# Tuning an antibody Fv against the phosphocarrier protein HPr

The surface covered by this antibody Fv lay on HPr, a phosphocarrier protein from Eubacteriales. It comprised two helices and their adjoining loops, with methionine, histidine and tyrosine on one side and a run of acidic side chains on the other.

Target sequence: MVKQEIVVNNQSGLHARPANEFVKMAAHYPCKVTLAKGSKNYNGKSIVSVLSACVKCGSSIEIVCDGEQEEEALRDLVQAVKSGLGE

Starting design: VH: QVQLQQSGAELVKPGASVKLSCTPSGFSSSNVQLQWVKQRPEQGLEWIGRIFITINFPKYDPKFQGKATITADTSSNTAYLQLSSLTSEDTAVYYCASRQYKKKTRQYVTYWGQGTTVTVSS VL: DIEMTQSPSSLGVSVGEKVTMSCKSSQNLLVSNTKKNLLAWYQQKPGQSPKLLIYWASTRASGVPDRFTGTGSGTDFTLTISSVKAEDLAVYYCQQSYLSPLTFGAGTKLELK

Backbone model:
């Protein structure tokens, strides 16, 4: 299990297309992908779960990857968030 | 029934190009990571690269940069491996593979295609 | 790239023997938080596609007999077959899944004396 905290800086946060971009990428890795925000955990491979996290621009989240390719998944997902998820 | 169906054998001339295909079926999700692996006659396995089919997002071993091009057609759910400027060194069996986590059994399974033989001869 | 080194390259055995083979990585494959080593072993018989035997260095895949045991941690890994059967004659490959490229070792060929 590996994890990294990151600030979401794109204007929409994890809503609409940015949320879909994140979920589609996460779904390709064999490892489990979890978003942690506050005291709650969300399934990073579920669009419904990610939207329910209500991650806004400026929010801090923790991306958690557990399983095969967990290091690659974390790096790729963190880079995608840092790059603005198409925004 | 989960399968990775690969295209048929290829006999090609040096300097030509070839395009191989791999089509997943029976997977629970269309978000498939598909890997390409090369095996020369009586040699080991070499990882070429992988692709995320539904977003057409490839990654390569640097050794295959310029030789291999990995693409996907999201409408047909098919991945492709194109090999350019063929030489005798490209004579090999090419496999596609995908590793899946089975939630019900909490185990990993790796699915392999049957392999496609490419023969480069003058 | 993470380099994977297997030894020996080939190994002659009789049915019923215990055998071991080695896989070494150029980088640590242990994730300290989960204590998982991102190392897999594959078996490949002539004319067949590879088959997953072991993942996380020591977890047997479904349907793999108990005579196959993976051990090791960090950079040094071992596959052991406690009592070789004729059906175990194959080439064995290790592969790391820590980072792309997901490199294989060169293989250890198990053959009859």
């Amino acid at each position: 299990m590996v994890k990294q905290e990151i600030v979401v800086n794109n204007q929409s946060g994890l809503h609409a297309r940015p949320a879909n971009e994140f979920v589609k990428m996460a779904a390709h890795y064999p490892c489990k992908v979890t978003l942690a925000k506050g005291s709650k955990n969300y399934n990073g491979k579920s669009i419904v779960s990610v939207l329910s996290a209500c991650v806004k621009c400026g929010s801090s989240i923790e991306i958690v990857c557990d399983g095969e390719q967990e290091e690659e998944a974390l790096r790729d997902l963190v880079q995608a968030v840092k790059s603005g998820l198409g925004e | 029934q989960v399968q990775l169906q690969q295209s048929g054998a290829e006999l090609v001339k040096p300097g030509a190009s070839v395009k191989l295909s791999c089509t997943p079926s029976g997977f629970s999700s269309s978000n498939v990571q598909l890997q390409w692996v090369k095996q020369r006659p009586e040699q080991g396995l070499e990882w070429i690269g992988r692709i995320f089919i539904t977003i057409n997002f490839p990654k390569y071993d640097p050794k295959f940069q310029g030789k291999a091009t990995i693409t996907a057609d999201t409408s047909s759910n098919t991945a492709y491996l194109q090999l350019s400027s063929l030489t005798s060194e490209d004579t090999a069996v090419y496999y596609c593979a995908s590793r899946q986590y089975k939630k019900k059994t909490r185990q990993y399974v790796t699915y392999w295609g049957q392999g496609t033989t490419v023969t480069v001869s003058s | 790239d993470i380099e994977m080194t297997q030894s020996p390259s080939s190994l002659g055995v009789s049915v019923g023997e215990k055998v071991t083979m080695s896989c070494k990585s150029s980088q640590n494959l242990l994730v300290s938080n989960t204590k998982k080593n991102l190392l897999a072993w594959y078996q490949q018989k002539p004319g067949q596609s590879p088959k997953l035997l072991i993942y996380w260095a020591s977890t047997r895949a479904s349907g793999v007999p108990d005579r196959f045991t993976g051990t090791g941690s960090g950079t040094d890994f071992t596959l052991t077959i406690s009592s070789v059967k004729a059906e175990d004659l194959a080439v064995y490959y290790c592969q790391q899944s820590y980072l792309s490229p997901l490199t294989f070792g060169a293989g250890t060929k198990l053959e009859l004396k």

Residues are numbered sequentially along each chain, not by an antibody scheme. All structures and outcomes were computed predictions, with no assay behind them. Each round mutated the best design so far, called the reference.

## 1. Heavy V32L, F52W and I53L

Together, heavy V32L, F52W and I53L were a predicted loss for binding. Heavy F52 had rested against target H28 and Y29, and the larger tryptophan also reached M25, while neither leucine made steady contact. The pose shifted, and heavy T54 traded its hydrogen bond to target H28 for one to E21. Added bulk may have displaced the loop, though no single mutation could be blamed.

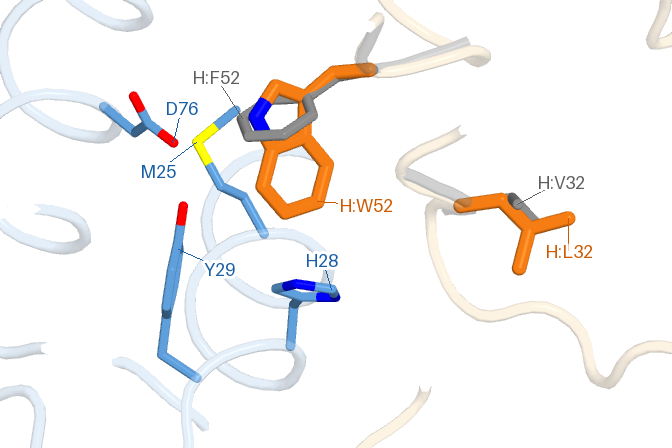
Heavy F52W and V32L near target M25, H28, Y29 and D76, with old side chains gray, new ones orange and target residues blue. Here and below, any dashes link polar atoms that lie close in one sampled model; the description keeps to bonds found in a majority of the models.

## 2. Light K36R

What light K36R did to predicted binding was strengthen it. The lysine in CDR-L1 had no lasting partner, whereas arginine formed salt bridges with target D66 and E70. Its broad guanidinium group probably suited these neighboring carboxylates. The variant became the reference.

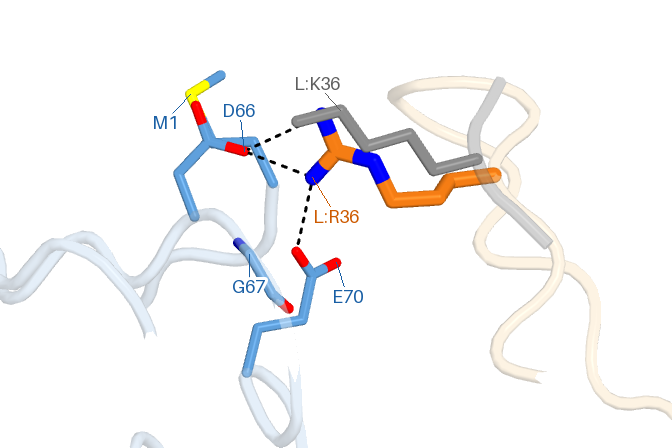
Light K36R beside target M1, D66, G67 and E70.

## 3. Heavy Y108F and light V31L

With heavy Y108F and light V31L, the modelled affinity fell. Heavy Y108, in CDR-H3, had hydrogen-bonded to the backbone of target P30 and E68 and lain against both and G67. Phenylalanine kept only the P30 packing, while light L31 settled against target G67 and E70. The missing hydroxyl was a plausible cause, but was not tested alone.

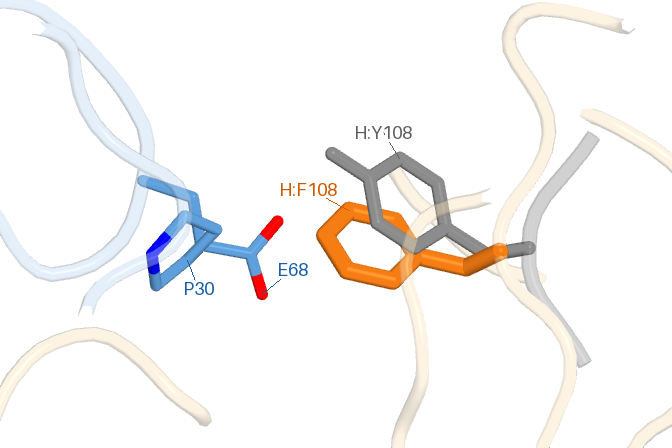
Heavy Y108F near target P30 and E68.

## 4. Light W56F and S97Y

Computed binding under light W56F and S97Y was impaired. Both original residues had hydrogen-bonded to target E68. In a shifted pose, the phenylalanine only grazed target E71, and the tyrosine met E72 and R75. Depriving one carboxylate of two donors probably outweighed the new contacts.

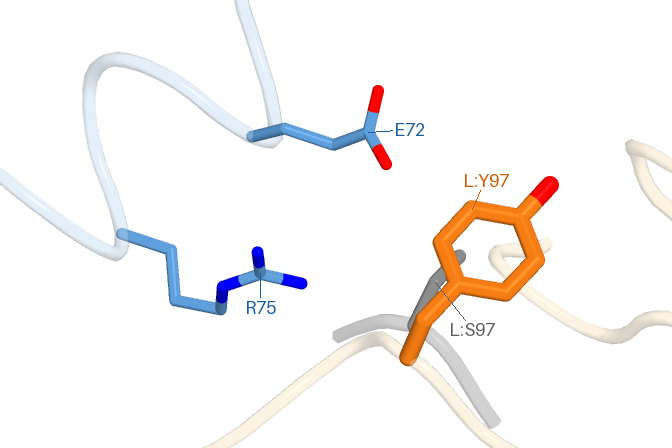
Light S97Y beside target E72 and R75.

## 5. Heavy Y101H

Given heavy Y101H, the Fv was expected to bind far less strongly. The CDR-H3 tyrosine had merely brushed target P30, and histidine made no steady contact, a difference too small to explain the result. The effect may have been indirect, since heavy R99 lost its packing against target P30 and E68, and heavy T54 its backbone hydrogen bond to target H28.

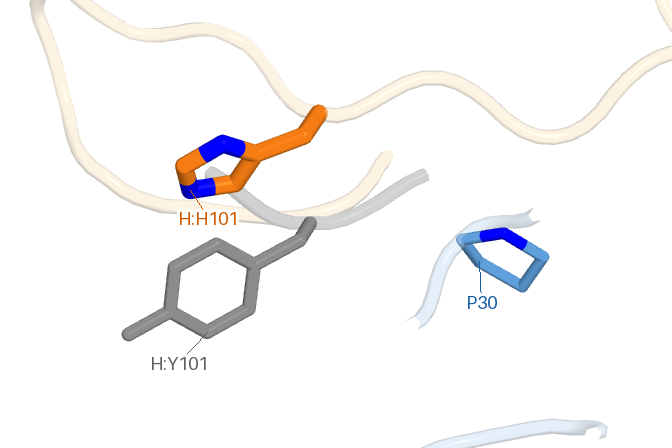
Heavy Y101H near target P30.

## 6. Heavy T54D and Y101H, light T34V

The variant with heavy T54D, heavy Y101H and light T34V looked like a better binder in the prediction, and became the reference. Heavy D54, in CDR-H2, kept one of threonine's two hydrogen bonds to target H28. Light T34 had bonded to the backbone of target M1, whereas valine lay against G67. Heavy H101 again had no steady partner.

The pose shifted, heavy Y108 gained a hydrogen bond to target E68, and heavy Q33 lost its bonds to target H28 and Q69. The accompanying mutations apparently offset or removed the histidine's earlier cost.

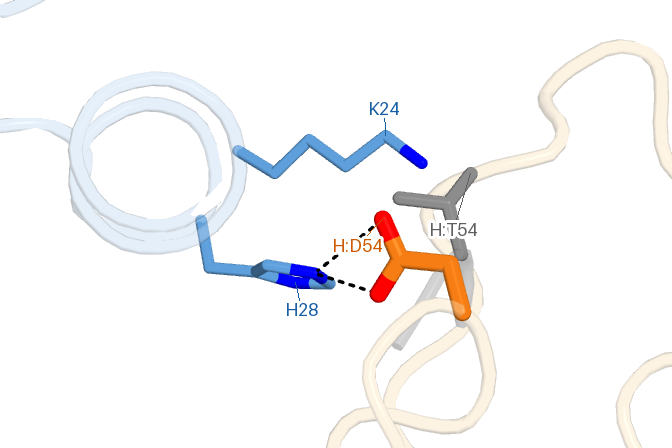
Heavy T54D beside target K24 and H28.

## 7. Heavy N31R and Q33N

Heavy N31R and Q33N amounted to a predicted gain, and both were carried forward. In CDR-H1, heavy N31 had touched only target H28, while arginine also covered A27. Heavy position 33 skimmed target H28 before and after. The longer reach of arginine may have helped, even though heavy R50 lost its salt bridge to target E72.

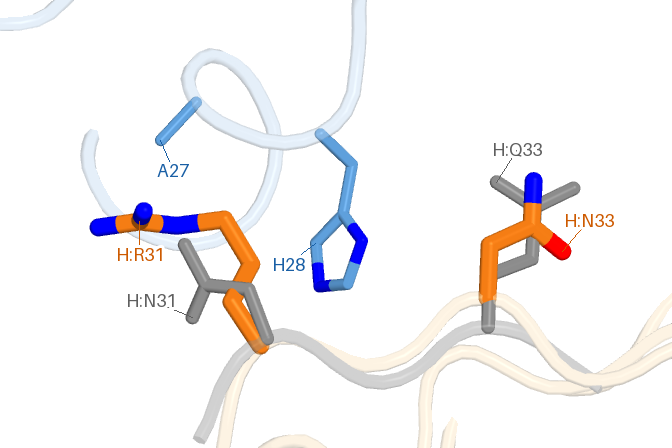
Heavy N31R and Q33N near target A27 and H28.

## 8. Light R36Q

Light R36Q left computed binding about as it was, and arginine was retained. By now its salt bridge was with target E68, which glutamine scarcely reached. The charge that seemed useful in round 2 was apparently dispensable in the newer pose.

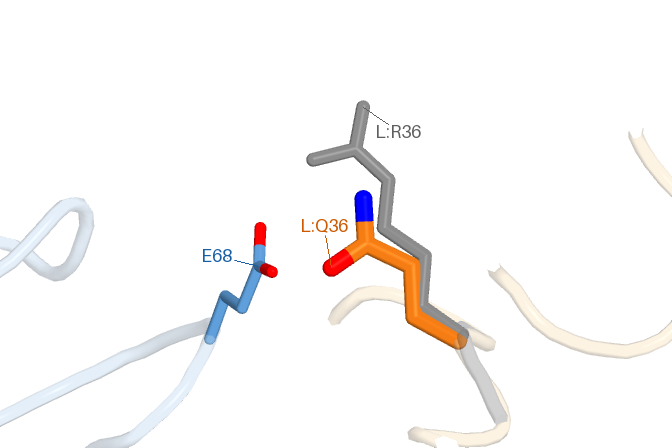
Light R36Q beside target E68.

## 9. Heavy N33Y

With heavy N33Y, the predicted affinity dropped. Asparagine and tyrosine both made only glancing contact with target H28, so the contacts did not explain the loss.

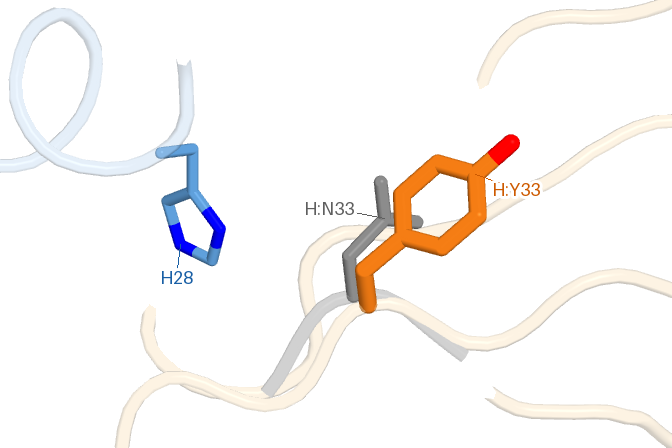
Heavy N33Y near target H28.

## 10. Heavy I55F and Y108W, light L99I

Modelled binding under heavy I55F, heavy Y108W and light L99I was severely impaired. Heavy F55 added target E21 to isoleucine's contacts with K24 and M25. However, heavy W108 lost both the hydrogen bond and the packing with target E68, and light I99 kept target R75 but released E71 and E72. Shape seemed to matter even between chemically similar residues.

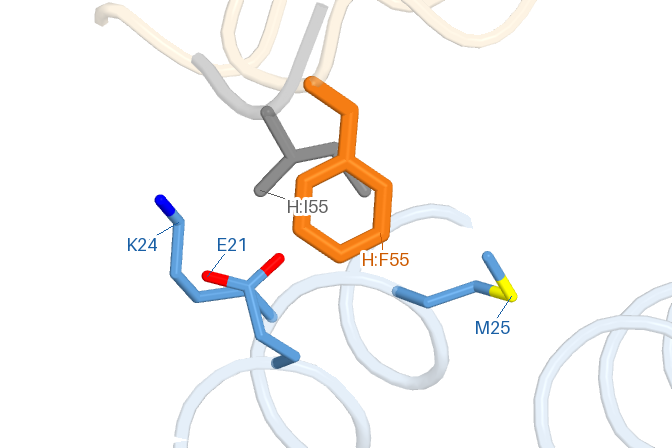
Heavy I55F beside target E21, K24 and M25.

## 11. Heavy R31M

Carrying heavy R31M, the Fv was expected to bind about as strongly, and the reference stood. Methionine covered target A27 and H28 just as arginine had, suggesting that side-chain length mattered here more than charge.

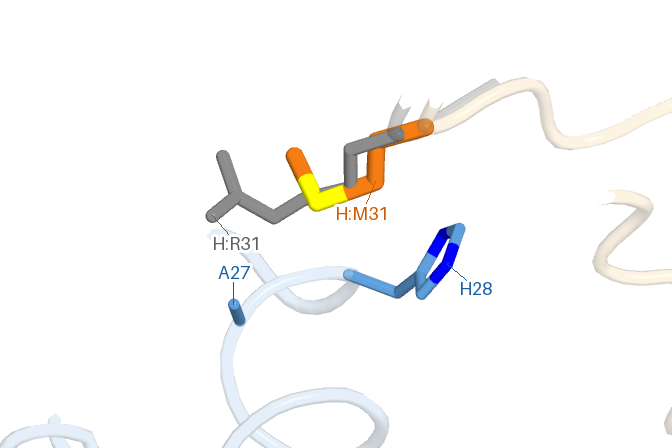
Heavy R31M near target A27 and H28.

## 12. Heavy I55F

The heavy I55F variant looked like a worse binder than the reference in the prediction. Phenylalanine kept isoleucine's contacts with target K24 and M25 and added H28. The flat ring presumably fitted this helix less well than the smaller, branched chain, despite touching more of it.

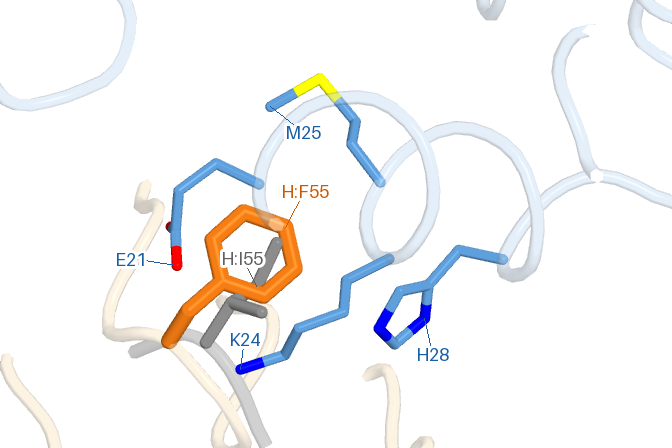
Heavy I55F near target E21, K24, M25 and H28.

## 13. Light N33I

Light N33I was a large loss for predicted binding. The CDR-L1 asparagine had hydrogen-bonded to target D66 and E70, whereas isoleucine simply leaned on D66. Heavy Y108 also lost its hold on target E68, and light V34 left target G67. The amide probably both satisfied the carboxylates and steadied nearby contacts.

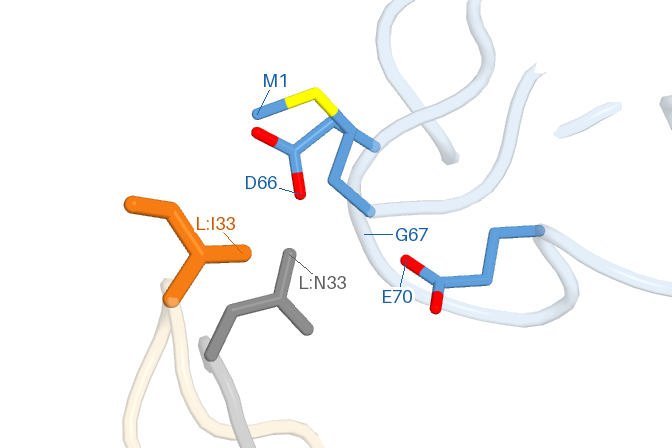
Light N33I beside target M1, D66, G67 and E70.

## 14. Light N33Y

What light N33Y did to computed binding was weaken it. Tyrosine rested against target D66 without reproducing either of asparagine's hydrogen bonds, and light V34 again left target G67. Its hydroxyl may have sat too far out to replace the short amide.

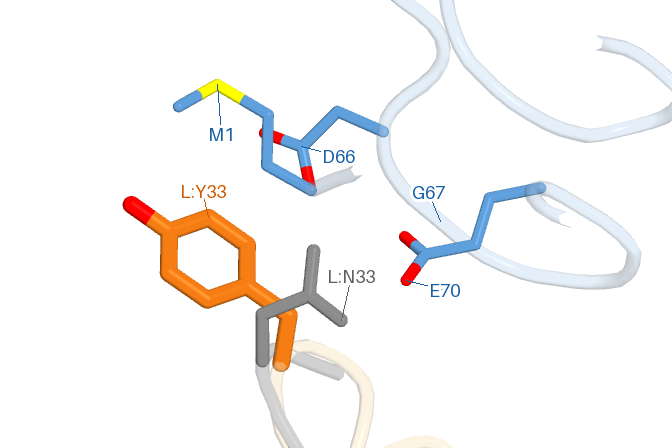
Light N33Y beside target M1, D66, G67 and E70.

## 15. Heavy R31S and I55H

With heavy R31S and I55H, the modelled affinity fell steeply. Serine gave up target A27 and hardly reached H28. Histidine hydrogen-bonded to target E21 and kept M25, but lost K24. The new polar bond apparently could not repay the packing lost along this helix.

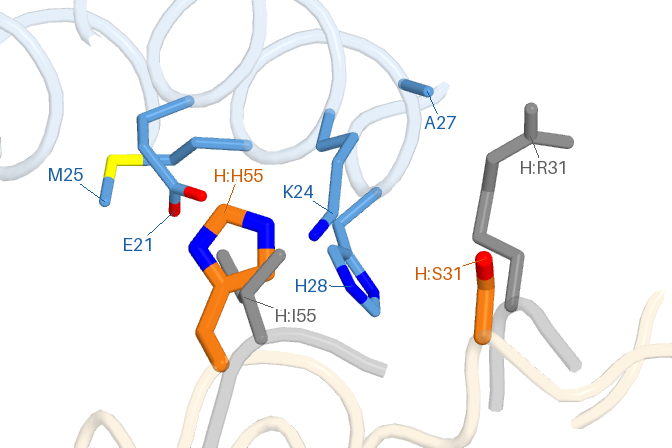
Heavy I55H and R31S near target E21, K24, M25, A27 and H28.

## 16. Heavy R99K and light N33I

Predicted binding under heavy R99K and light N33I was impaired. Heavy position 99 only grazed target E68 with either side chain. Light I33 again lacked the bonds to target D66 and E70, and heavy Y108 again disengaged from target E68. The resemblance to round 13 pointed to the light-chain mutation.

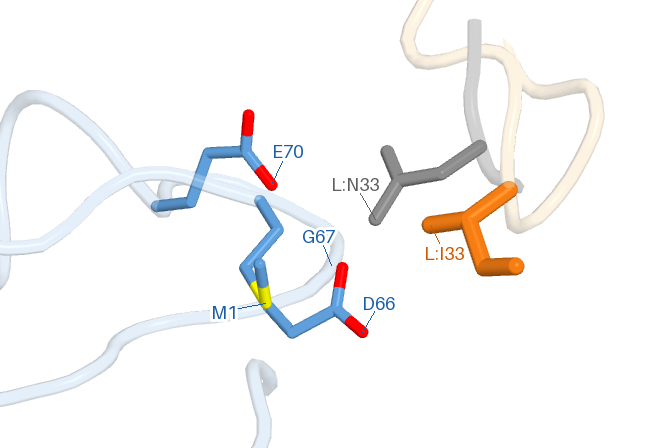
Light N33I near target M1, D66, G67 and E70.

## What the predictions favored

The best design came from round 7 and was predicted to bind far better than the start, with a confidently modelled interface. It carried heavy N31R, Q33N, T54D and Y101H, and light T34V and K36R.

Final design: VH: QVQLQQSGAELVKPGASVKLSCTPSGFSSSRVNLQWVKQRPEQGLEWIGRIFIDINFPKYDPKFQGKATITADTSSNTAYLQLSSLTSEDTAVYYCASRQHKKKTRQYVTYWGQGTTVTVSS VL: DIEMTQSPSSLGVSVGEKVTMSCKSSQNLLVSNVKRNLLAWYQQKPGQSPKLLIYWASTRASGVPDRFTGTGSGTDFTLTISSVKAEDLAVYYCQQSYLSPLTFGAGTKLELK

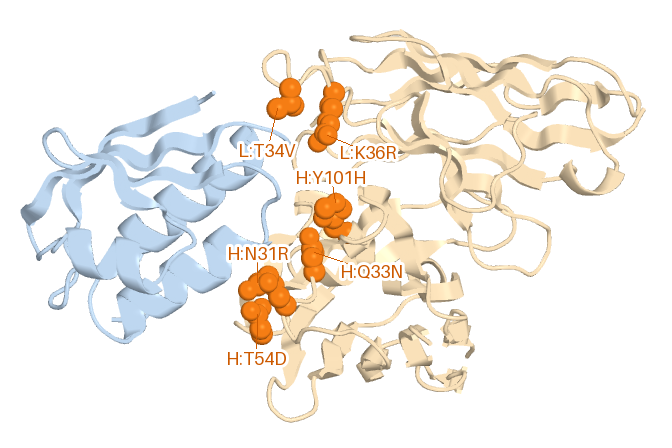
The final complex, with the target pale blue, the binder pale orange and side chains that differ from the start as orange spheres.

At the target's acidic loop, the predictions favored well-placed hydrogen-bond donors: a short amide at light 33 for target D66 and E70, and heavy Y108 and light W56 for target E68. Positive charge at light 36 was optional in the final pose.

Around target K24 to Y29, they favored a long side chain at heavy 31, a branched aliphatic one at heavy 55, phenylalanine at heavy 52 and a small hydrogen-bonding partner for target H28 at heavy 54. The other helix, from target E71 to D76, was held by positive heavy R50 and K59, packing from light Y98 and L99, and hydrogen bonds from light S100.

The predictions disfavored aromatic rings at heavy 33, heavy 55 and light 33, heavy Y101H on its own, and combinations that replaced heavy F52, heavy Y108 or light W56.